Design review of a minibinder against an ABC transporter domain-containing protein

The target was an ABC transporter domain-containing protein, possibly a single domain of it, with this sequence: MSEIGKTYRGEDGGRGAGAGTGEERTDVHALDGVDLVIRRGEYVAITGPSGSGKSTLMNLLGCLDVADTGTYRLAGTDVAGLTDDALAHIRNRFVGFIFQQWNLLARTSALGNVMLPLAYRGDPDRPARARAALQSVGLGNRMGHRPNQLSGGEQQRVAIARALVTEPALLLADEPTGNLDSTTGADILSLFDRLHEAGRTIVVVTHDASVAAHAGRRVRLRDGRIEHDDAWTLAGRAAGASPVANPPGGIDADR

The starting binder was an 86-residue helical minibinder: MSPDDVSPSELIDLLERLIERLPANREELRIYLEAVRDHKRALDDDDDDVDDEERELMRQDFRAAFLDVRYIARTSEAWRRFEAER

Modelled complex:
Amino acid sequence: MSEIGKTYRGEDGGRGAGAGTGEERTDVHALDGVDLVIRRGEYVAITGPSGSGKSTLMNLLGCLDVADTGTYRLAGTDVAGLTDDALAHIRNRFVGFIFQQWNLLARTSALGNVMLPLAYRGDPDRPARARAALQSVGLGNRMGHRPNQLSGGEQQRVAIARALVTEPALLLADEPTGNLDSTTGADILSLFDRLHEAGRTIVVVTHDASVAAHAGRRVRLRDGRIEHDDAWTLAGRAAGASPVANPPGGIDADR
Amino acid sequence: MSPDDVSPSELIDLLERLIERLPANREELRIYLEAVRDHKRALDDDDDDVDDEERELMRQDFRAAFLDVRYIARTSEAWRRFEAER
Repeated sequence: MSEIGKTYRGEDGGRGAGAGTGEERTDVHALDGVDLVIRRGEYVAITGPSGSGKSTLMNLLGCLDVADTGTYRLAGTDVAGLTDDALAHIRNRFVGFIFQQWNLLARTSALGNVMLPLAYRGDPDRPARARAALQSVGLGNRMGHRPNQLSGGEQQRVAIARALVTEPALLLADEPTGNLDSTTGADILSLFDRLHEAGRTIVVVTHDASVAAHAGRRVRLRDGRIEHDDAWTLAGRAAGASPVANPPGGIDADR
Repeated sequence: MSPDDVSPSELIDLLERLIERLPANREELRIYLEAVRDHKRALDDDDDDVDDEERELMRQDFRAAFLDVRYIARTSEAWRRFEAER
């Protein structure tokens, strides 16, 4: 992401992004000049207080909203200017989204829920892909169960398997343990650790420091800007970031 | 917008348009269309063969379908028009 901005207009208050008009405005700058590069295989935690812009940044990363200014490249594709069908396809193919509250079809088995993002009807590999995804999250023996036959942790594992099944370039998780007790939450975080060790790119948005501690890189937001990024002090660190896999190098800071 | 602000008929109409406009997601969207039609039929028919527990699951499916359709189609023109009409 380069120079990303997102503004919500109000009745009075602040200025619009980058434009001083001399009139008082109520615009809220949800993001204001965010520069962020996430490399393949990274595990990043996005943190900050309420109103910092965390949810807005996640929505832009997941292609759930469009930036007002700046550019976003996802897996080598500039997502600006895509047709509706192309953007929906990019979102389905390259983004696995894990919500705090899972949206499983209640009358559909765990296997049926995991198959939903697979775009091709009649592909004989769809059930095999969904089974492999469920096995990778430890639910190989629960594939036939409906969500109401599963614990909250098991339902979250189904949601994670559903996010994995398309083999996305990016896993995005919004407070992924927020509805779970501490023991079950720790088990889900251990699953994310294993997914990262297997080479997955993971971004977690959380207010919880114990969740953020699982990430190899923390990005802290405040007032719609990156206040701190571990990459600013971790330059040259090789874990999960090869020079070949990082076309735009370096720390994105105004210092 | 929440699932509580949308009728089953409105979501069916939206889904039929989205299936035509988003062919890459057509198979998935048809599954949601079937789930929403089940819920609408259960509401309209008050069928004695569908108990209260199954009716509640159909309601949960409607809510999940709405949220997933929003996720799939959120940046599309069809979704933006649907949202603006409300």

The site spanned helices, strands and loops of the target. The loop after the binder's first helix lay against target Asp84, Asp85 and His89, and its second helix met target Leu105 and Leu116. Its third helix ran from target Arg107 and Arg146, past Asn103, to a patch formed by Leu64, Arg91, Phe97 and Phe99. All structures and binding effects described here were computed, and experiments would be needed to confirm them.

In trial 1, the binder carrying p.Arg21Ala was predicted to associate with the target more favorably than the starting design, and it became the running best. This first-helix position only grazed target Asp85 before and after, so its own contacts did not explain the gain. New packing of binder Asn25 against target Ala88 may have contributed.

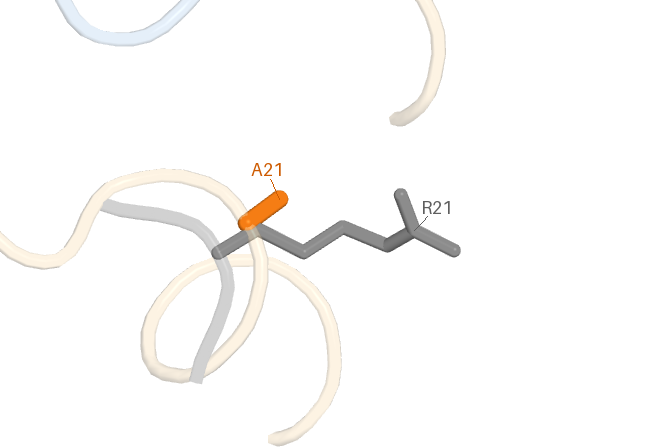
The site of p.Arg21Ala, with the old side chain gray and the new one orange; target residues, blue in close-ups, are too distant to appear here. The close-ups each come from a single predicted structure, whose polar contacts are dashed; only those that persist from model to model count as bonds in the text.

With p.Glu27Ser in place in trial 2, the target was predicted to be engaged far worse than by the running best. Glu27, in the binder's second helix, had rested against target Ala119 and Tyr120. Serine may have been too short to do the same, but the variant could not be placed reliably, leaving the cause uncertain.

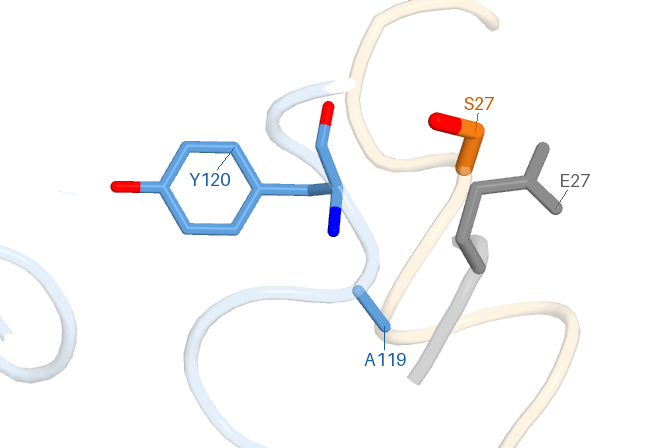
The p.Glu27Ser variant overlaid on the earlier pose, beside target Ala119 and Tyr120.

When trial 3 introduced p.Leu22Lys and p.Tyr71Asp into the running best, predicted binding declined sharply. Binder Leu22 had packed from its loop against target Asp84, Asp85 and Ala88, while Tyr71 in the third helix had covered target Leu64, Arg91, Phe97 and Phe99. No dependable pose emerged. A small charged aspartate probably suited that largely nonpolar patch poorly, although the lysine could have shared the blame.

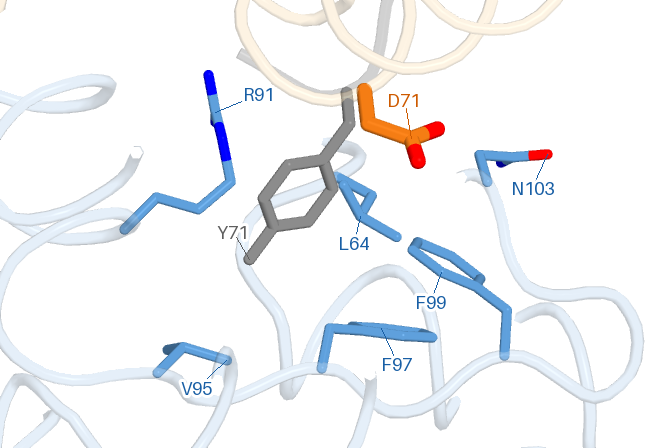
The p.Tyr71Asp mutation overlaid on the earlier pose, near target Leu64, Arg91, Phe97 and Phe99.

For the binder carrying p.Gln60Lys and p.Tyr71Gln in trial 4, the modelled association was strongly disfavored relative to the running best. Lys60, in the binder's third helix, preserved the contact with target Ala106. Binder Gln71 still reached target Leu64 and Phe99 but lost Phe97 and Arg91, and the binder's loop let go of target Ala88. The missing aromatic ring seemed the likelier cause, though it was not tested alone.

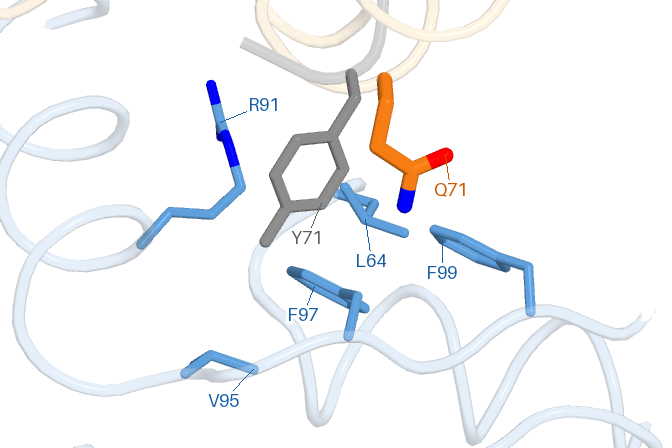
The p.Tyr71Gln mutation with target Leu64, Arg91, Val95, Phe97 and Phe99.

With p.Asn25Gln, p.Ile31Gly and p.Arg74Lys in trial 5, predicted engagement was worse than for the running best. Binder Gln25 stayed against target Ala88, but Gly31 gave up most of the second-helix isoleucine's contact with target Leu116. In the loop after the binder's third helix, Lys74 lost the arginine's packing and hydrogen bond with target Leu64. Binder Asp61 also lost its salt bridge to target Arg107. Any of these losses, or glycine's tendency to loosen helices, could have mattered.

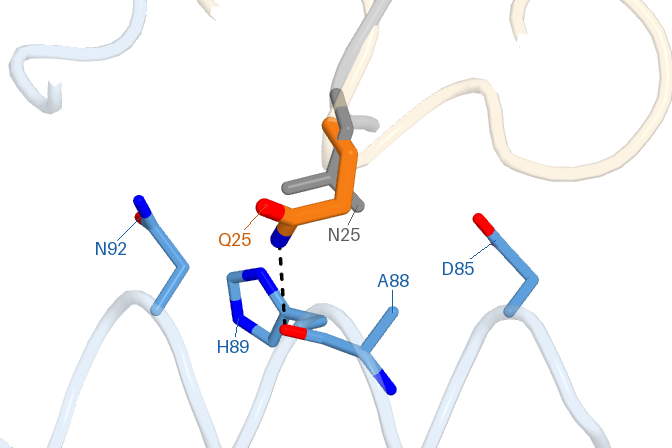
The p.Asn25Gln mutation with target Asp85, Ala88, His89 and Asn92.

When p.Glu54Thr was introduced in trial 6, computed binding fell far below that of the running best. Glu54, in the binder's third helix, had formed salt bridges with target Arg107 and Arg146. The variant had no trustworthy placement, plausibly because a short, neutral threonine could not pair with these positive charges.

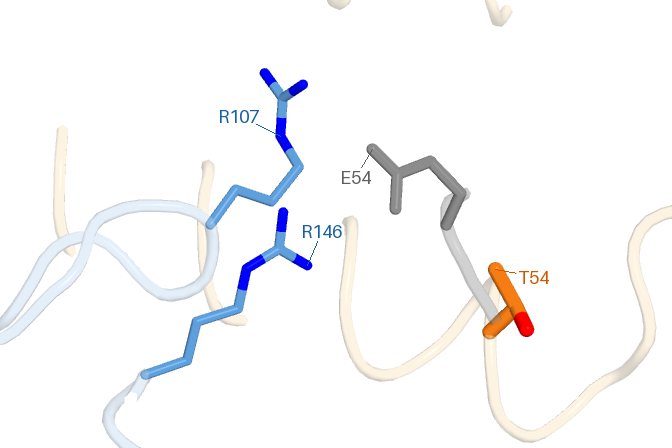
The p.Glu54Thr variant overlaid on the earlier pose, with target Arg107 and Arg146.

For the binder carrying p.Glu77Phe in trial 7, association was predicted to be much less favorable than for the running best. At the start of the binder's fourth helix, the backbone of Glu77 had hydrogen-bonded to target Asp84. Phenylalanine made no consistent contact, the binder shifted, and its Leu22 and Pro23 lost packing around target Asp84, Asp85 and Ala88. A bulky nonpolar ring may have fitted badly at this acidic edge.

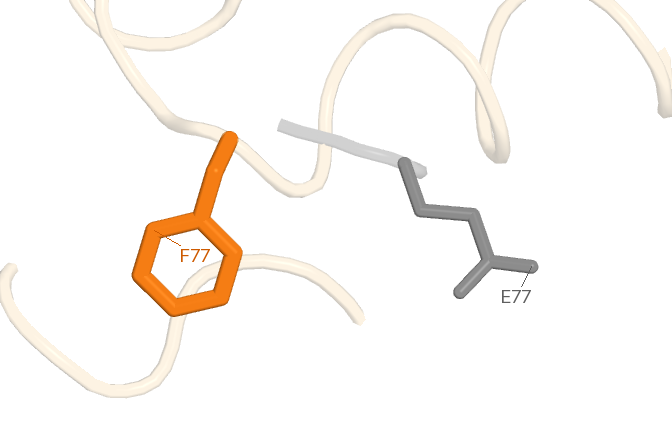
The site of p.Glu77Phe, with the earlier binder overlaid on the new pose.

With p.Ile72Asp, p.Ala73Val and p.Arg80Asn in trial 8, modelled engagement was far poorer than for the running best. At the end of the binder's third helix, the Ile72 backbone had hydrogen-bonded to target Arg91, which binder Ala73 only brushed. Arg80, in the fourth helix, had made no lasting contact. The variant could not be positioned with confidence. Aspartate may have disturbed the binder's own packing, but the contacts did not identify a cause.

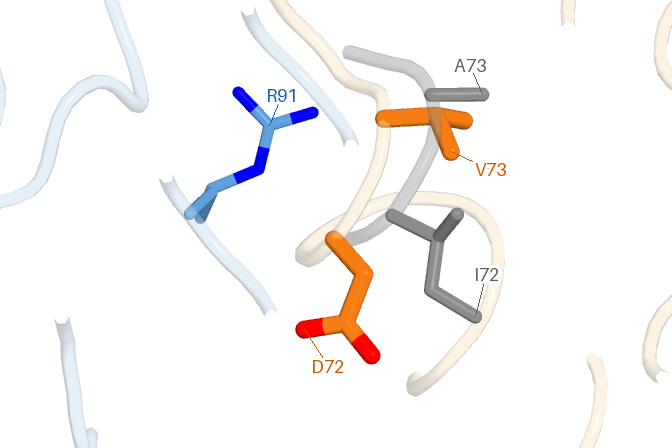
The p.Ile72Asp and p.Ala73Val mutations overlaid on the earlier pose, beside target Arg91.

When trial 9 introduced p.Ala24Ser and p.Glu77Arg, predicted binding improved, and both joined p.Arg21Ala in the running best. Binder Ser24 kept the alanine's backbone hydrogen bond to target Asp85 and its packing against His89, and added a side-chain hydrogen bond to Asp85. Binder Arg77 kept the backbone bond to target Asp84 and added a salt bridge. Both complemented the acidic pair, so neither could take sole credit.

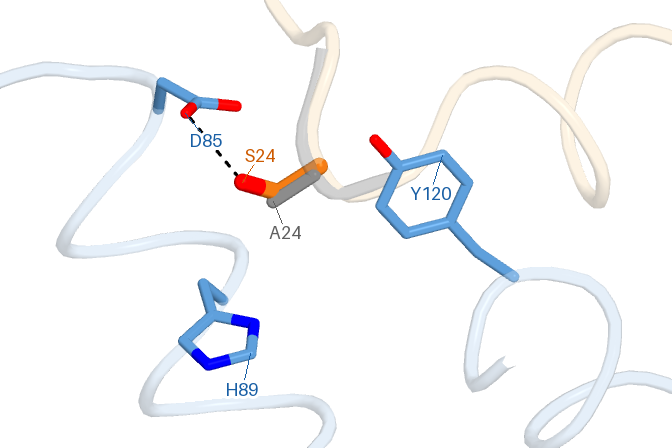
The p.Ala24Ser mutation with target Asp85, His89 and Tyr120.

For the binder carrying p.Asn25His, p.Glu28Gln and p.Leu67Tyr in trial 10, the computed association was favored over the running best, and all three were carried forward. Binder His25 packed against target Ala88 and Asn92, which the asparagine had by then only skimmed. Binder Gln28 in the second helix and Tyr67 in the third kept their respective contacts with target Leu116 and Asn103, while binder Thr75 lost a hydrogen bond to target Arg91. Fuller loop packing, or removal of a charge beside a leucine, may have helped.

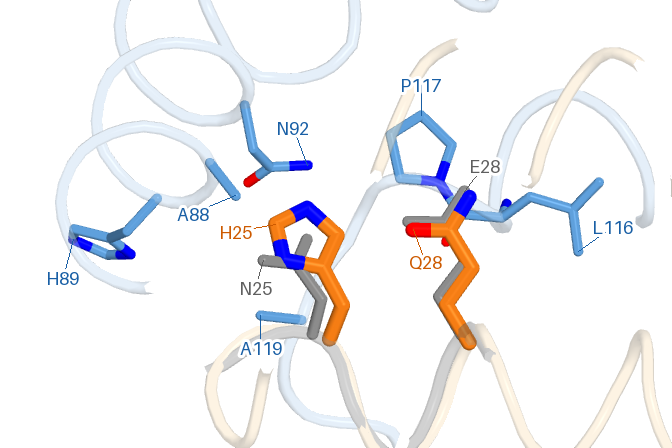
The p.Glu28Gln and p.Asn25His mutations with target Ala88, Asn92 and Leu116.

With p.Met58Arg, p.Asp68Leu and p.Val69Ala in trial 11, the target was predicted to be engaged about as well as by the running best, which was retained. All three lay in the binder's third helix. Arg58 still packed against target Arg107 but brought a like charge close. Leu68 traded a salt bridge with target Arg162 for packing against Asn103 and Leu105, and position 69 remained without a regular partner. Gains and losses may have cancelled.

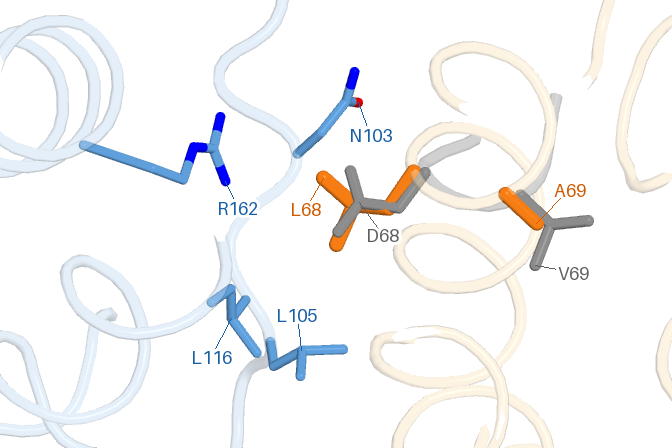
The p.Asp68Leu and p.Val69Ala mutations with target Asn103, Leu105, Leu116 and Arg162.

When trial 12 introduced p.Ala21Ser, p.Tyr32Gln and p.Arg74Phe into the running best, predicted binding declined steeply. Binder position 21 had little contact to lose, but Gln32 in the second helix gave up the tyrosine's packing against target Leu105. Binder Phe74 exchanged the contacts with target Leu64 for a backbone hydrogen bond to Arg91. Binder Asp68 also lost its salt bridge, and Tyr71 its packing against target Arg91, suggesting that the disturbance spread.

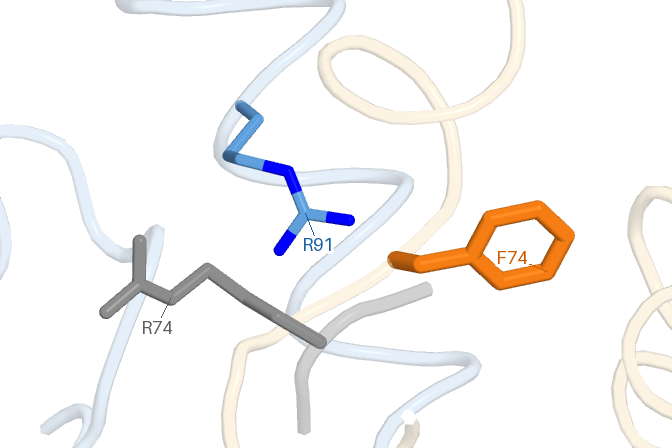
The p.Arg74Phe mutation beside target Arg91, with the earlier binder overlaid on the new pose.

For the binder carrying p.Ser24Ala, p.Met58Leu and p.Arg74Lys in trial 13, the modelled association was disfavored relative to the running best. Binder Ala24 lost both hydrogen bonds to target Asp85, while Leu58 stayed against target Arg107. Binder Lys74 still touched target Leu64 and gained a backbone bond to Arg91, but lacked the arginine's hydrogen bond to Leu64. Salt bridges from binder Glu54 to target Arg107 and from binder Arg77 to target Asp84 also disappeared, so a thinner polar network was a plausible cause.

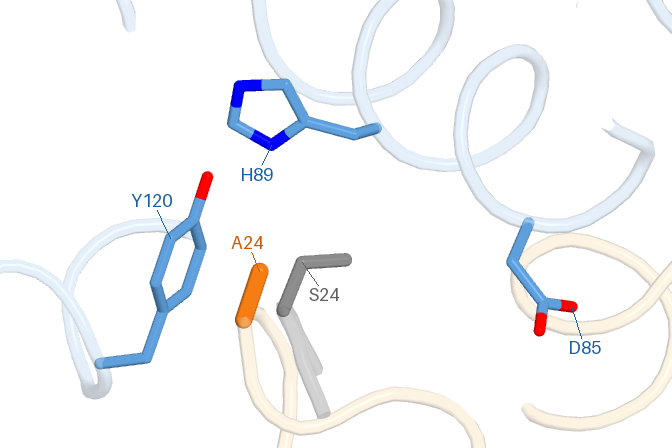
The p.Ser24Ala mutation with target Asp85, His89 and Tyr120.

With p.Leu22Phe, p.Glu27Ser and p.Tyr67His in trial 14, predicted engagement roughly matched that of the running best, which stayed unchanged. Binder Phe22 added target Ala88 to its contacts with Asp84 and Asp85, and binder His67 remained against target Asn103. Binder Ser27 lost the glutamate's packing and hydrogen bond with target Arg121. The serine that had been so costly alone was tolerated here, perhaps because the accompanying or intervening mutations compensated.

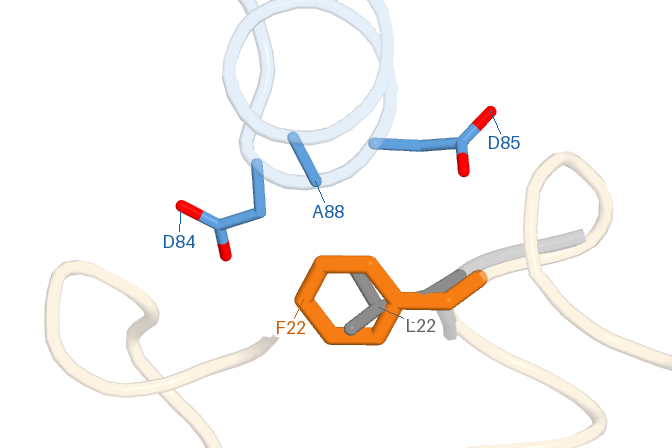
The p.Leu22Phe mutation with target Asp84, Asp85 and Ala88.

When trial 15 introduced p.Glu54Pro and p.Asp61Glu into the running best, computed binding dropped greatly. Binder Glu54 had bridged target Arg107 and Arg146, and binder Asp61 had paired with Arg107 while hydrogen-bonding to the target backbone at Ala106 and Arg107. No reliable pose was found. Proline removed a charge and may have strained the helix, while the longer glutamate may have misaligned those hydrogen bonds.

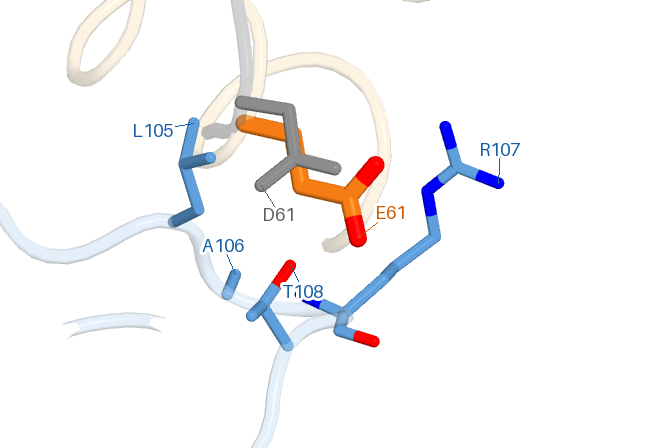
The p.Asp61Glu mutation overlaid on the earlier pose, with target Leu105, Ala106, Arg107 and Thr108.

The best design overall came from trial 10 and was predicted to bind far better than the start. It carried p.Arg21Ala, p.Ala24Ser, p.Asn25His, p.Glu28Gln, p.Leu67Tyr and p.Glu77Arg: MSPDDVSPSELIDLLERLIEALPSHREQLRIYLEAVRDHKRALDDDDDDVDDEERELMRQDFRAAFYDVRYIARTSRAWRRFEAER

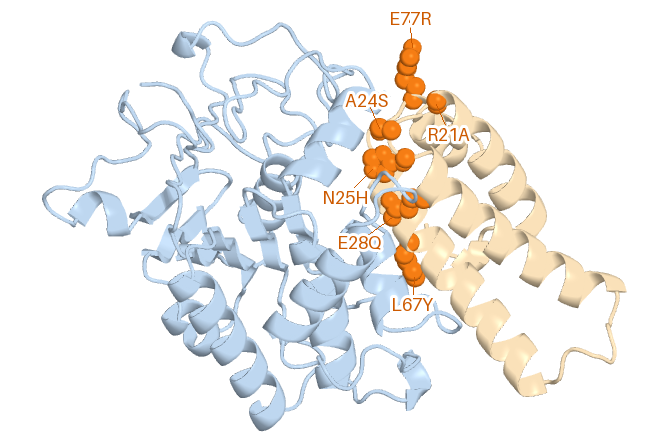
The final complex, with the target pale blue, the binder pale orange and side chains that differ from the start as orange spheres.

The predictions favored a binder that matched the charges at both ends of the site. Acidic binder residues at 38, 54 and 61 surrounded target Arg107, with the clearest evidence for Glu54. Opposite target Asp85 and Asp84, a hydrogen-bond donor at binder position 24 together with a positive side chain at 77 was preferred. Between these ends, the better designs kept aromatic Tyr71 on the target's phenylalanine patch, Ile31 and Tyr32 against its leucines, and Arg74 bonded to the backbone of target Leu64. Alanine was favored at binder position 21, and His25, Gln28 and Tyr67 were favored as a group.

The predictions argued against threonine at binder position 54 and phenylalanine at 77. On evidence from combined mutations only, they also argued against smaller polar residues at 32, 71 or 72, glycine at 31, and replacing Arg74. Serine at 27 depended on context, while positions 22, 58, 67, 68 and 69 accepted some substitutions without a net predicted gain.